# Fitting a nanobody to a bacterial DUF2442 protein

A phenylalanine on a strand of the target, a bacterial DUF2442 domain-containing protein, offers its ring to the CDR3 loop of a nanobody. Neighbouring loops and a helix extend the site.

Target sequence: MDFIPHVVEAEYIKNYTIRLRFSDGSIKIVSLESYVERGGVFSSLKDKEFFKNFFIDLNTLCWPNGADIAPERLYEIGKKVSNEMLEVAYEKS

Starting nanobody: QLQLVESGGGLVQPGGSLRLSCEASGFTVSDHAMYWYRQAPGKQRELVAYILVYGSTTYADSVKGRFTISRDNAKNTVYLQMNSLRPEDTAIYYCVTIGTRNSQRTLYWGKGTPVTVSS

Predicted structure:
Amino acid sequence: MDFIPHVVEAEYIKNYTIRLRFSDGSIKIVSLESYVERGGVFSSLKDKEFFKNFFIDLNTLCWPNGADIAPERLYEIGKKVSNEMLEVAYEKS
Amino acid sequence: QLQLVESGGGLVQPGGSLRLSCEASGFTVSDHAMYWYRQAPGKQRELVAYILVYGSTTYADSVKGRFTISRDNAKNTVYLQMNSLRPEDTAIYYCVTIGTRNSQRTLYWGKGTPVTVSS
Repeated sequence: MDFIPHVVEAEYIKNYTIRLRFSDGSIKIVSLESYVERGGVFSSLKDKEFFKNFFIDLNTLCWPNGADIAPERLYEIGKKVSNEMLEVAYEKS
Repeated sequence: QLQLVESGGGLVQPGGSLRLSCEASGFTVSDHAMYWYRQAPGKQRELVAYILVYGSTTYADSVKGRFTISRDNAKNTVYLQMNSLRPEDTAIYYCVTIGTRNSQRTLYWGKGTPVTVSS
């Protein structure tokens, strides 16, 4: 909690990529392709339409089938972005 | 405001059938993925079936082949046809979708409709 911020906002960008806002105000883009390959509850994420149906619970990214990813892991793998990088990402999608 | 109202639950004998209905207001069901969850006494809620925006359907292994999810866009309603019911299907059944509350994407739950499968 005190060390790793919580996920407070999430927006789908494209493919297996999501823009996250954390409780510290940072904005990061996460690529979740490696999770799509894990199997178990994550195997359903191969369907991109299902992947898009994420929501926020437990201060992190969750899916309706019970899959979730630890918020500290999302913070760790997320790439910080500028406003310019966000504009380019949305324009190419 | 987004609302989901389930109906059609009741008492049924093993092997029987029920059709649950979920009437939506405040949004169009064809624009949202729609989910059925259930919660048996003393157990956690579990995902039973869902229908995605473009019509793809998926089922939990425990109900596959017996339950069918569908929607009627003209009535803004989602259905769960439950056939060959078993005592272990006894639960409160909830209609669910994803919406926004306080700028967060979250699950919206209906009130639930109880189903009891018993001799």

Every interface here is generated by a model, and every binding effect is predicted from those structures rather than measured. Numbering is sequential along each chain and follows no antibody scheme. All mutations are in the binder, and each candidate is built on and compared with the working design, the best so far.

## Candidate 1

Q: Is a variant with Leu52 to Gln and Arg105 to Tyr likely to gain or lose affinity?

A: It is predicted to lose a great deal. In the starting binder, Leu52 in CDR2 rests against target Glu49, while Arg105 in CDR3 hydrogen-bonds to the backbone of target Lys52 and Phe54. Tyrosine probably cannot reproduce those bonds, but the variant has no reliable pose to confirm this.

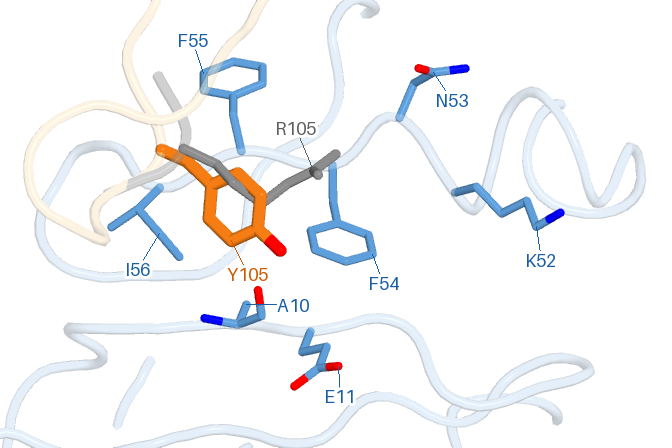
Arg105 (gray) to Tyr (orange), overlaid on the earlier pose, with target residues including Lys52, Phe54 and Phe55 in blue. In every panel, a dashed line is a polar contact in that particular model; the discussion ignores those that don't recur across predictions.

## Candidate 2

Q: With Tyr50 to Asn and Ile98 to Val, does the nanobody bind more tightly?

A: No, it is predicted to bind far less tightly. Binder Tyr50 in CDR2 meets target Phe50, and Ile98 in CDR3 lies against target Asn53 and Phe55. Both replacements remove nonpolar surface, which may matter, though the new complex cannot be modelled with confidence.

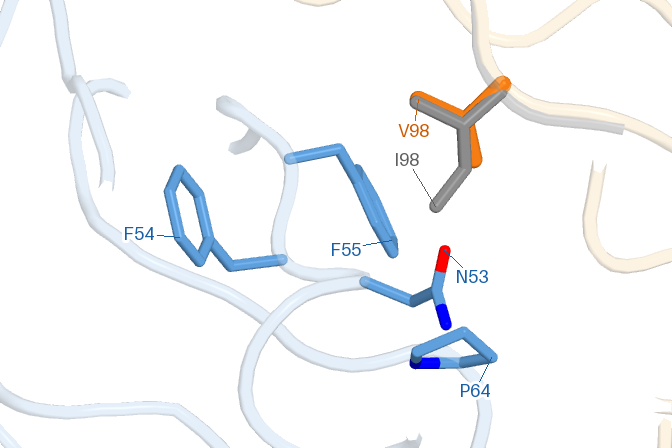
Ile98 to Val, overlaid on the earlier pose, near target Asn53, Phe55 and Pro64.

## Candidate 3

Q: How would you describe the impact of Tyr35 to Phe on binding?

A: Strongly positive, by prediction, and this becomes the working design. The CDR1 tyrosine contacts target Pro64; phenylalanine keeps that contact and also settles against target Asn53. Only a hydroxyl is removed, suggesting that it crowds these loops or is costly to bury. The gain comes even though binder Val53 loses its backbone hydrogen bond to target Glu49.

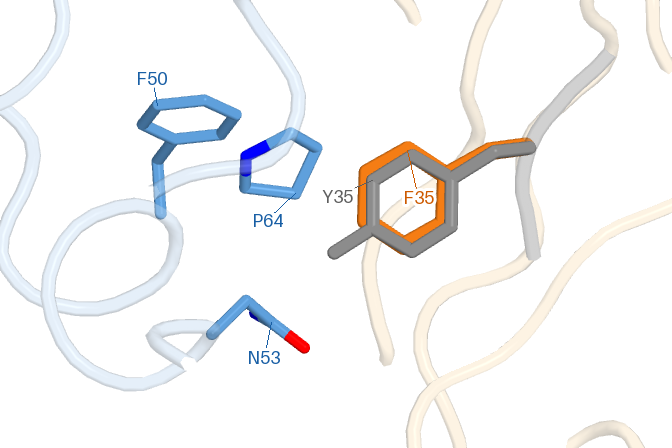
Tyr35 to Phe beside target Phe50, Asn53 and Pro64.

## Candidate 4

Q: Which binds more strongly, the working design or a variant with Phe35 to Gly and Tyr54 to Lys?

A: The working design, by a wide predicted margin. Glycine deletes the ring that meets target Asn53 and Pro64, while lysine replaces a CDR2 tyrosine touching target Glu49. A gap at binder position 35 is plausible, but the pose is uncertain and neither mutation is isolated.

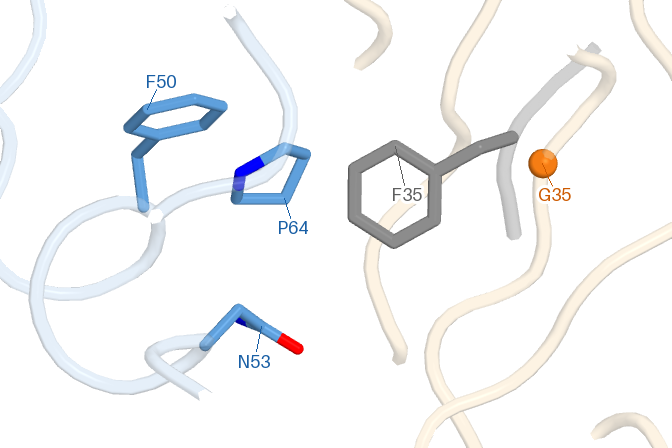
Phe35 to Gly beside target Phe50, Asn53 and Pro64.

## Candidate 5

Q: Does Tyr50 to Met strengthen binding?

A: No, computed binding gets much weaker. The binder's tyrosine lies against Phe50 on the target helix, whereas methionine contacts target Asn53 instead. As this is the only mutation, the ring-to-ring contact appears to offer something a flexible hydrophobic chain cannot.

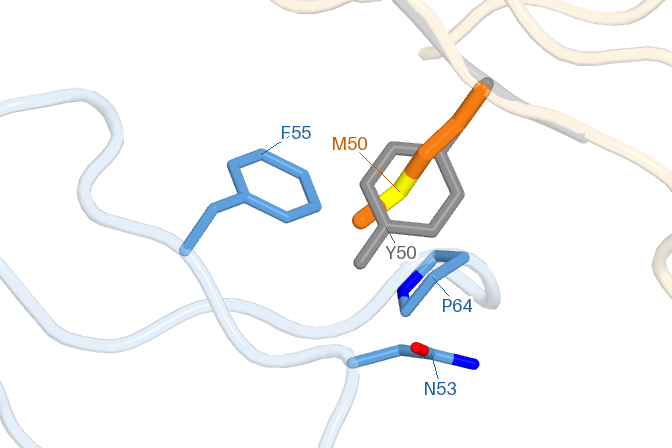
Tyr50 to Met, with the old binder overlaid on the new pose, near target Asn53, Phe55 and Pro64.

## Candidate 6

Q: Is a variant with Ala33 to Gly and Phe35 to Tyr worth synthesizing for tighter binding?

A: No, it is expected to bind far worse. Binder Ala33 in CDR1 only grazes target Asn53, and Phe35 sits against target Asn53 and Pro64. No dependable pose emerges, but the loss fits the return of the hydroxyl removed in candidate 3. Glycine may also loosen the loop.

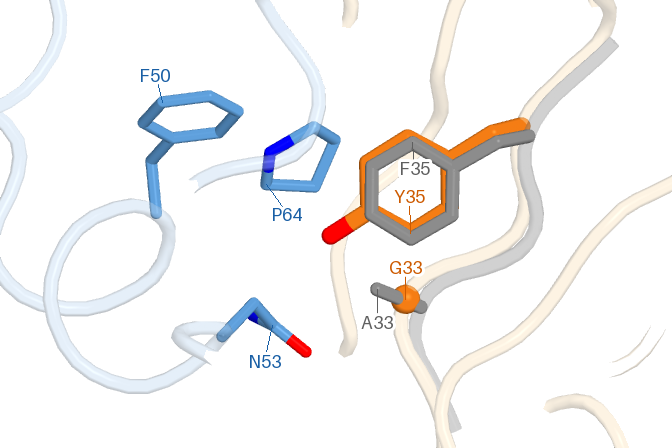
Phe35 to Tyr and Ala33 to Gly near target Phe50, Asn53 and Pro64.

## Candidate 7

Q: Is affinity likely to rise or fall with Leu52 to Gly and Ile98 to Val?

A: It is predicted to fall. Binder Leu52 covers target Glu49 and Phe50, whereas glycine merely brushes Glu49. Valine keeps isoleucine's contacts with target Asn53 and Phe55, and binder Val53 regains its backbone bond to target Glu49. Lost packing against the helix is a likely cause, though the smaller valine may contribute.

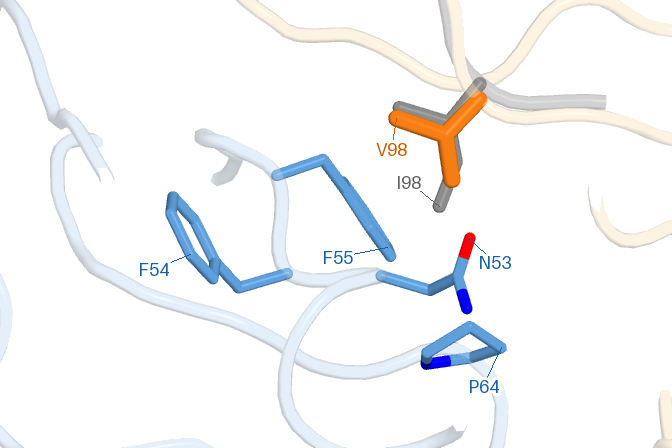
Ile98 to Val among target Asn53, Phe54, Phe55 and Pro64.

## Candidate 8

Q: Does a variant with Leu52 to Arg and Ile98 to Phe bind more tightly than the working design?

A: No, modelled binding is much looser. Binder Leu52 fits against target Glu49 and Phe50, and Ile98 against target Asn53 and Phe55. Arginine could in principle pair with the glutamate, but either larger side chain might crowd the interface. Their actual placement is unresolved.

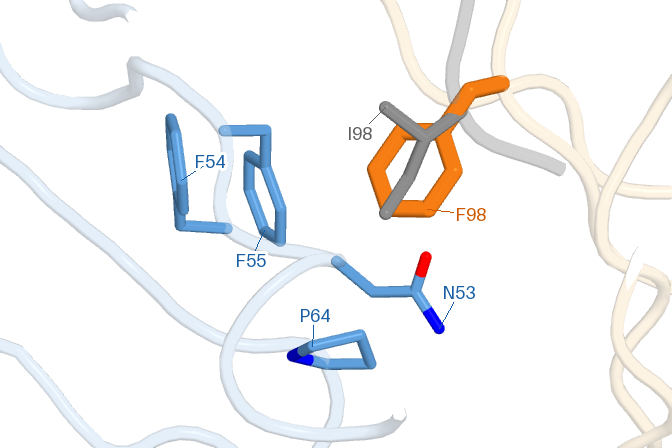
Ile98 to Phe among target Asn53, Phe54, Phe55 and Pro64.

## Candidate 9

Q: What impact do Ala33 to Lys and Arg105 to Pro have on binding?

A: A strongly negative one is predicted. Lysine puts a long, charged chain where alanine just reaches target Asn53, and proline cannot make arginine's side-chain bonds to the backbone of target Lys52 and Phe54. Without a trustworthy pose, the contacts cannot say which matters.

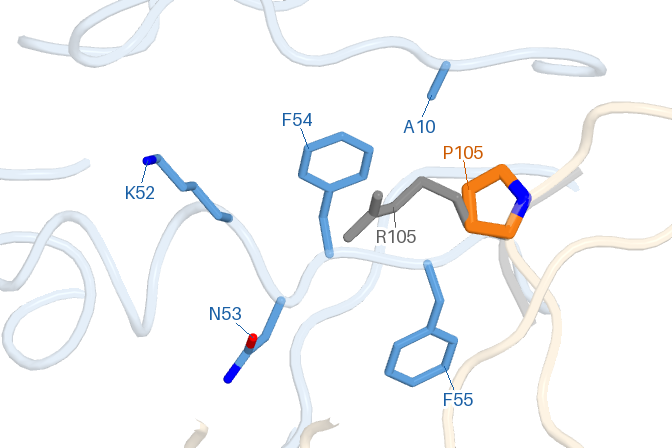
Arg105 to Pro near target Ala10, Lys52, Phe54 and Phe55.

## Candidate 10

Q: How does a variant with Gln104 to Val and Arg105 to Pro rank against the working design?

A: The variant is predicted to bind more strongly, and both CDR3 mutations carry forward. Proline gives up arginine's bonds to target Lys52 and Phe54 but nestles against Ala10, Phe54, Phe55 and Ile56, keeping the backbone bond with Ile56. Valine, like glutamine, touches the target only lightly. Binder Ser103 gains a backbone hydrogen bond with target Ala10, so a stiffer loop may lie better along these strands. This also casts suspicion on Lys33 in candidate 9.

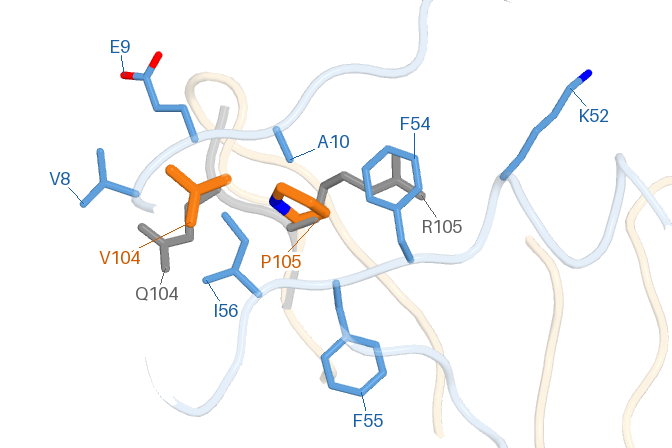
Arg105 to Pro and Gln104 to Val near target Val8, Ala10, Phe55 and Ile56.

## Candidate 11

Q: Do Pro105 to Arg and Leu107 to Gln strengthen binding?

A: No, predicted binding weakens sharply. Arginine recovers its bonds to target Lys52 and Phe54, but target Ala10 loses both proline's packing and the backbone bond from binder Ser103. Glutamine still meets target Phe55, although its polar amide probably suits that ring less well than the CDR3 leucine does.

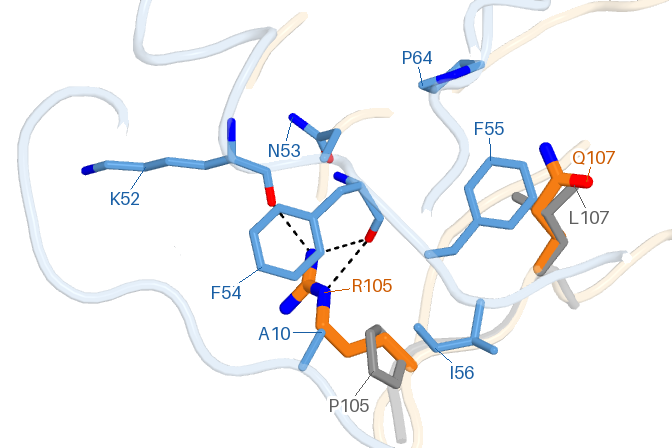
Pro105 to Arg and Leu107 to Gln near target Ala10, Lys52, Phe54 and Phe55.

## Candidate 12

Q: If tighter binding is the goal, is Tyr54 to Ala with Pro105 to Trp worth making?

A: No, its computed binding is far worse. Alanine trades tyrosine's packing against target Glu49 for a backbone hydrogen bond to it. Tryptophan keeps the backbone bond with target Ile56 but, of proline's packing partners, retains only Phe55. It may be too bulky for the space proline fills.

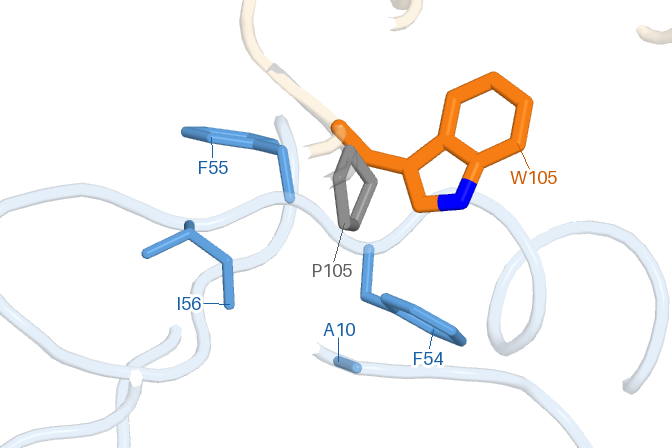
Pro105 to Trp beside target Ala10, Phe54, Phe55 and Ile56.

## Candidate 13

Q: Is the Ile98 to His variant likely to gain or lose affinity?

A: A large loss is predicted. Isoleucine presses against target Asn53 and Phe55, while the histidine variant finds no convincing placement. With nothing else mutated, this spot appears to prefer a branched, nonpolar side chain to a polar ring.

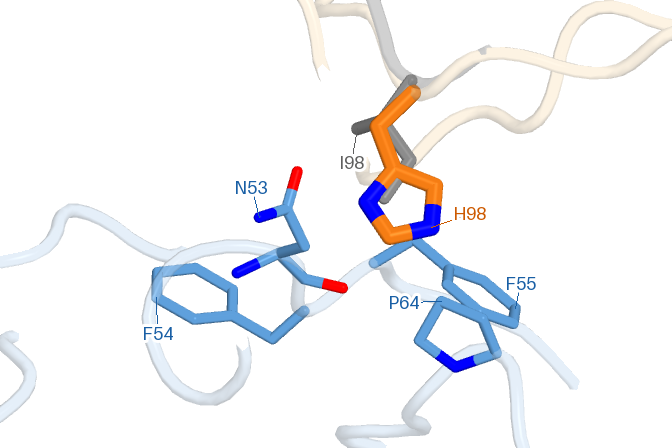
Ile98 to His, overlaid on the earlier pose, near target Asn53, Phe55 and Pro64.

## Candidate 14

Q: Do Phe35 to Asn and Tyr50 to Ser give a tighter binder?

A: No, a far weaker one is expected. Asparagine loses phenylalanine's contact with target Asn53 and scarcely reaches Pro64. Serine leaves target Phe50 and finds no lasting partner. Binder Leu47 in the framework picks up target Pro64, but that apparently cannot make up for the missing rings.

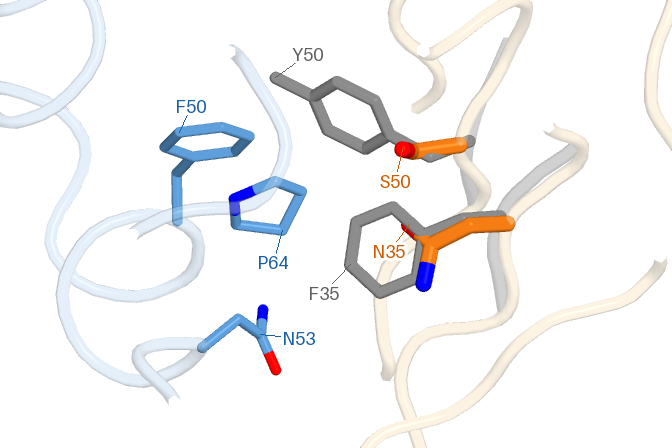
Phe35 to Asn and Tyr50 to Ser near target Phe50, Asn53 and Pro64.

## Candidate 15

Q: How do Phe35 to Tyr and Pro105 to Met affect binding?

A: Very negatively, according to the prediction. The hydroxyl returns beside target Asn53 and Pro64, and a flexible chain replaces the proline lying against target Ala10 and Ile56. The new contacts are uncertain. Tyrosine is already disfavored at this position, so methionine's share is unknown.

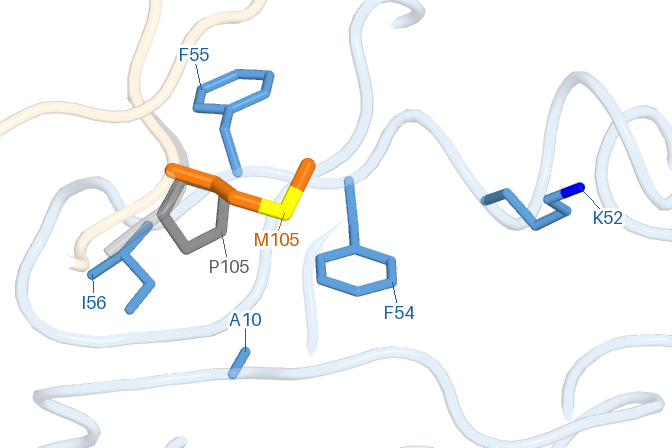
Pro105 to Met near target Ala10, Phe54, Phe55 and Ile56.

## Candidate 16

Q: Which is stronger, the working design or a variant with Tyr50 to Phe and Pro105 to Arg?

A: The working design is predicted to be much stronger. The binder's new phenylalanine still meets target Phe50. Arginine again bonds to the backbone of target Lys52 and Phe54, and again the contacts with target Ala10 disappear. The echo of candidate 11 points toward arginine, without excluding a role for the lost hydroxyl.

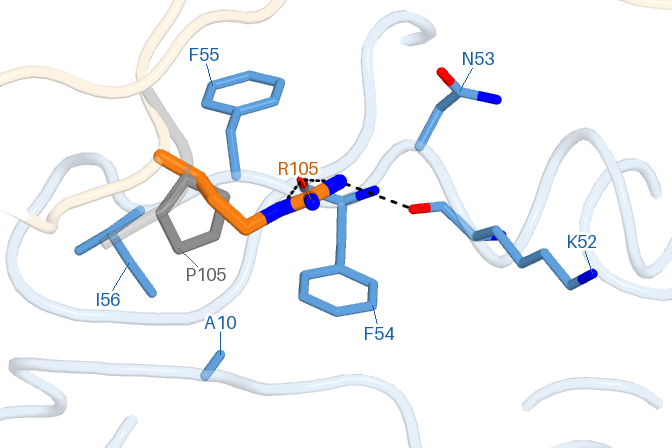
Pro105 to Arg near target Ala10, Lys52, Phe54 and Ile56.

## Candidate 17

Q: Does pairing Ser103 to Phe with Pro105 to Tyr strengthen binding?

A: No, modelled binding drops steeply. At CDR3 position 103, packing shifts from target Glu9 to Glu11. Tyrosine keeps proline's contacts with target Phe54 and Phe55 but no longer packs against Ala10 or Ile56. The backbone bonds at both positions survive, suggesting that side-chain fit matters too.

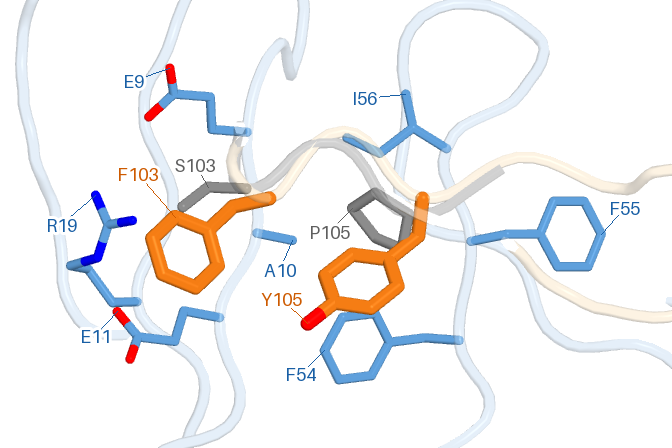
Pro105 to Tyr and Ser103 to Phe near target Glu9, Ala10, Glu11 and Phe55.

## Candidate 18

Q: Is Ser103 to Trp with Val104 to Trp worth synthesizing for higher affinity?

A: No, it is predicted to bind much worse. Binder Trp103 keeps serine's contacts and adds target Glu11 and Arg19, while Trp104 leans on target Ile56, which valine only skims. These added contacts do not explain the loss, though covering charged residues with large rings may be costly.

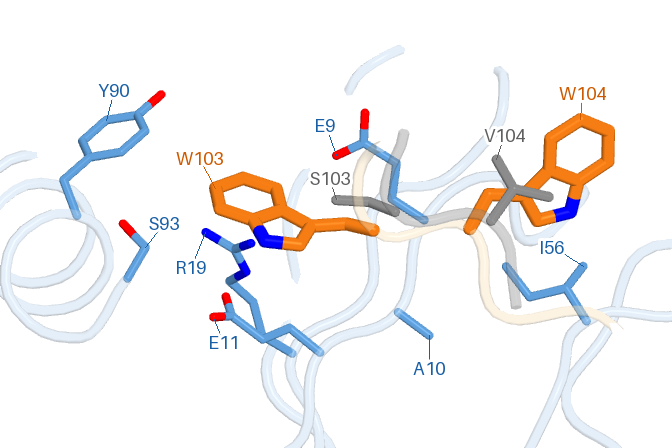
Ser103 to Trp and Val104 to Trp near target Glu9, Glu11, Arg19 and Ile56.

## Candidate 19

Q: Is a variant with Tyr54 to Lys and Ser103 to Arg likely to gain or lose affinity?

A: It is predicted to gain, and becomes the working design. Arginine keeps serine's contact with target Glu9 and backbone bond with Ala10, and adds a salt bridge to Glu11, despite the like charge of target Arg19 nearby. Lysine rests against target Glu49 as tyrosine does, and binder Leu47 gains contact with target Pro64. Both mutations bring positive charge to acidic residues, a plausible benefit that cannot be assigned to either alone.

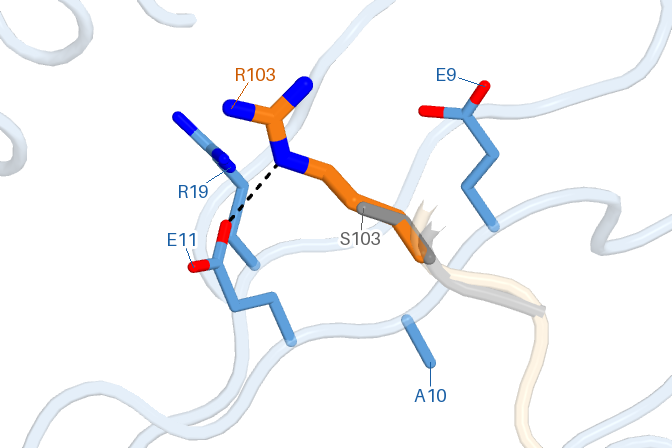
Ser103 to Arg beside target Glu9, Ala10, Glu11 and Arg19.

## What this target wants

Candidate 19 is the best design overall, with far better predicted binding than the start. It carries Tyr35 to Phe, Tyr54 to Lys, Ser103 to Arg, Gln104 to Val and Arg105 to Pro.

Final nanobody: QLQLVESGGGLVQPGGSLRLSCEASGFTVSDHAMFWYRQAPGKQRELVAYILVKGSTTYADSVKGRFTISRDNAKNTVYLQMNSLRPEDTAIYYCVTIGTRNRVPTLYWGKGTPVTVSS

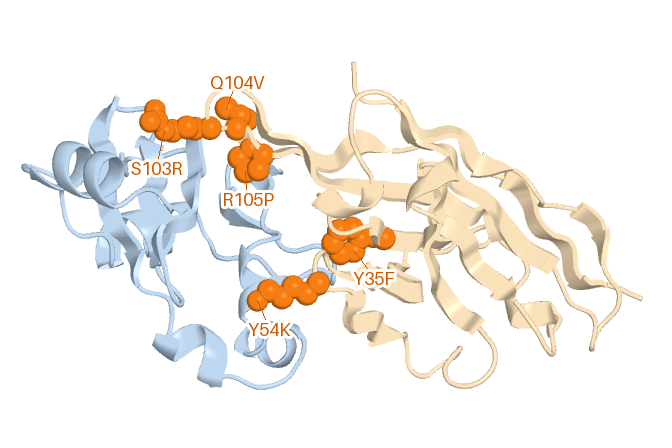
The final complex, with the target pale blue, the binder pale orange and side chains that differ from the start as orange spheres.

The predictions favor a closely fitted, largely nonpolar core. Single mutations support phenylalanine at binder position 35 against target Asn53 and Pro64, an aromatic tyrosine at 50 against target Phe50, and isoleucine at 98 against target Asn53 and Phe55. Around them, binder Leu52 covers the target helix, Leu107 meets target Phe55, and framework Tyr37 and Leu47 hold the target's Pro64 loop.

Paired mutations, which give less certain evidence, favor a compact proline at binder position 105 beside Val104, with CDR3 bonded backbone to backbone with target Ala10 and Ile56. They also favor positive side chains at binder positions 54 and 103, facing target Glu49 and Glu11.

The predictions argue against a hydroxyl on the binder's ring at 35, losing the rings at 35 or 50, and a polar ring at 98. More tentatively, they discourage stripping the side chain from 52, lysine at 33, and bulky aromatics at 103 to 105.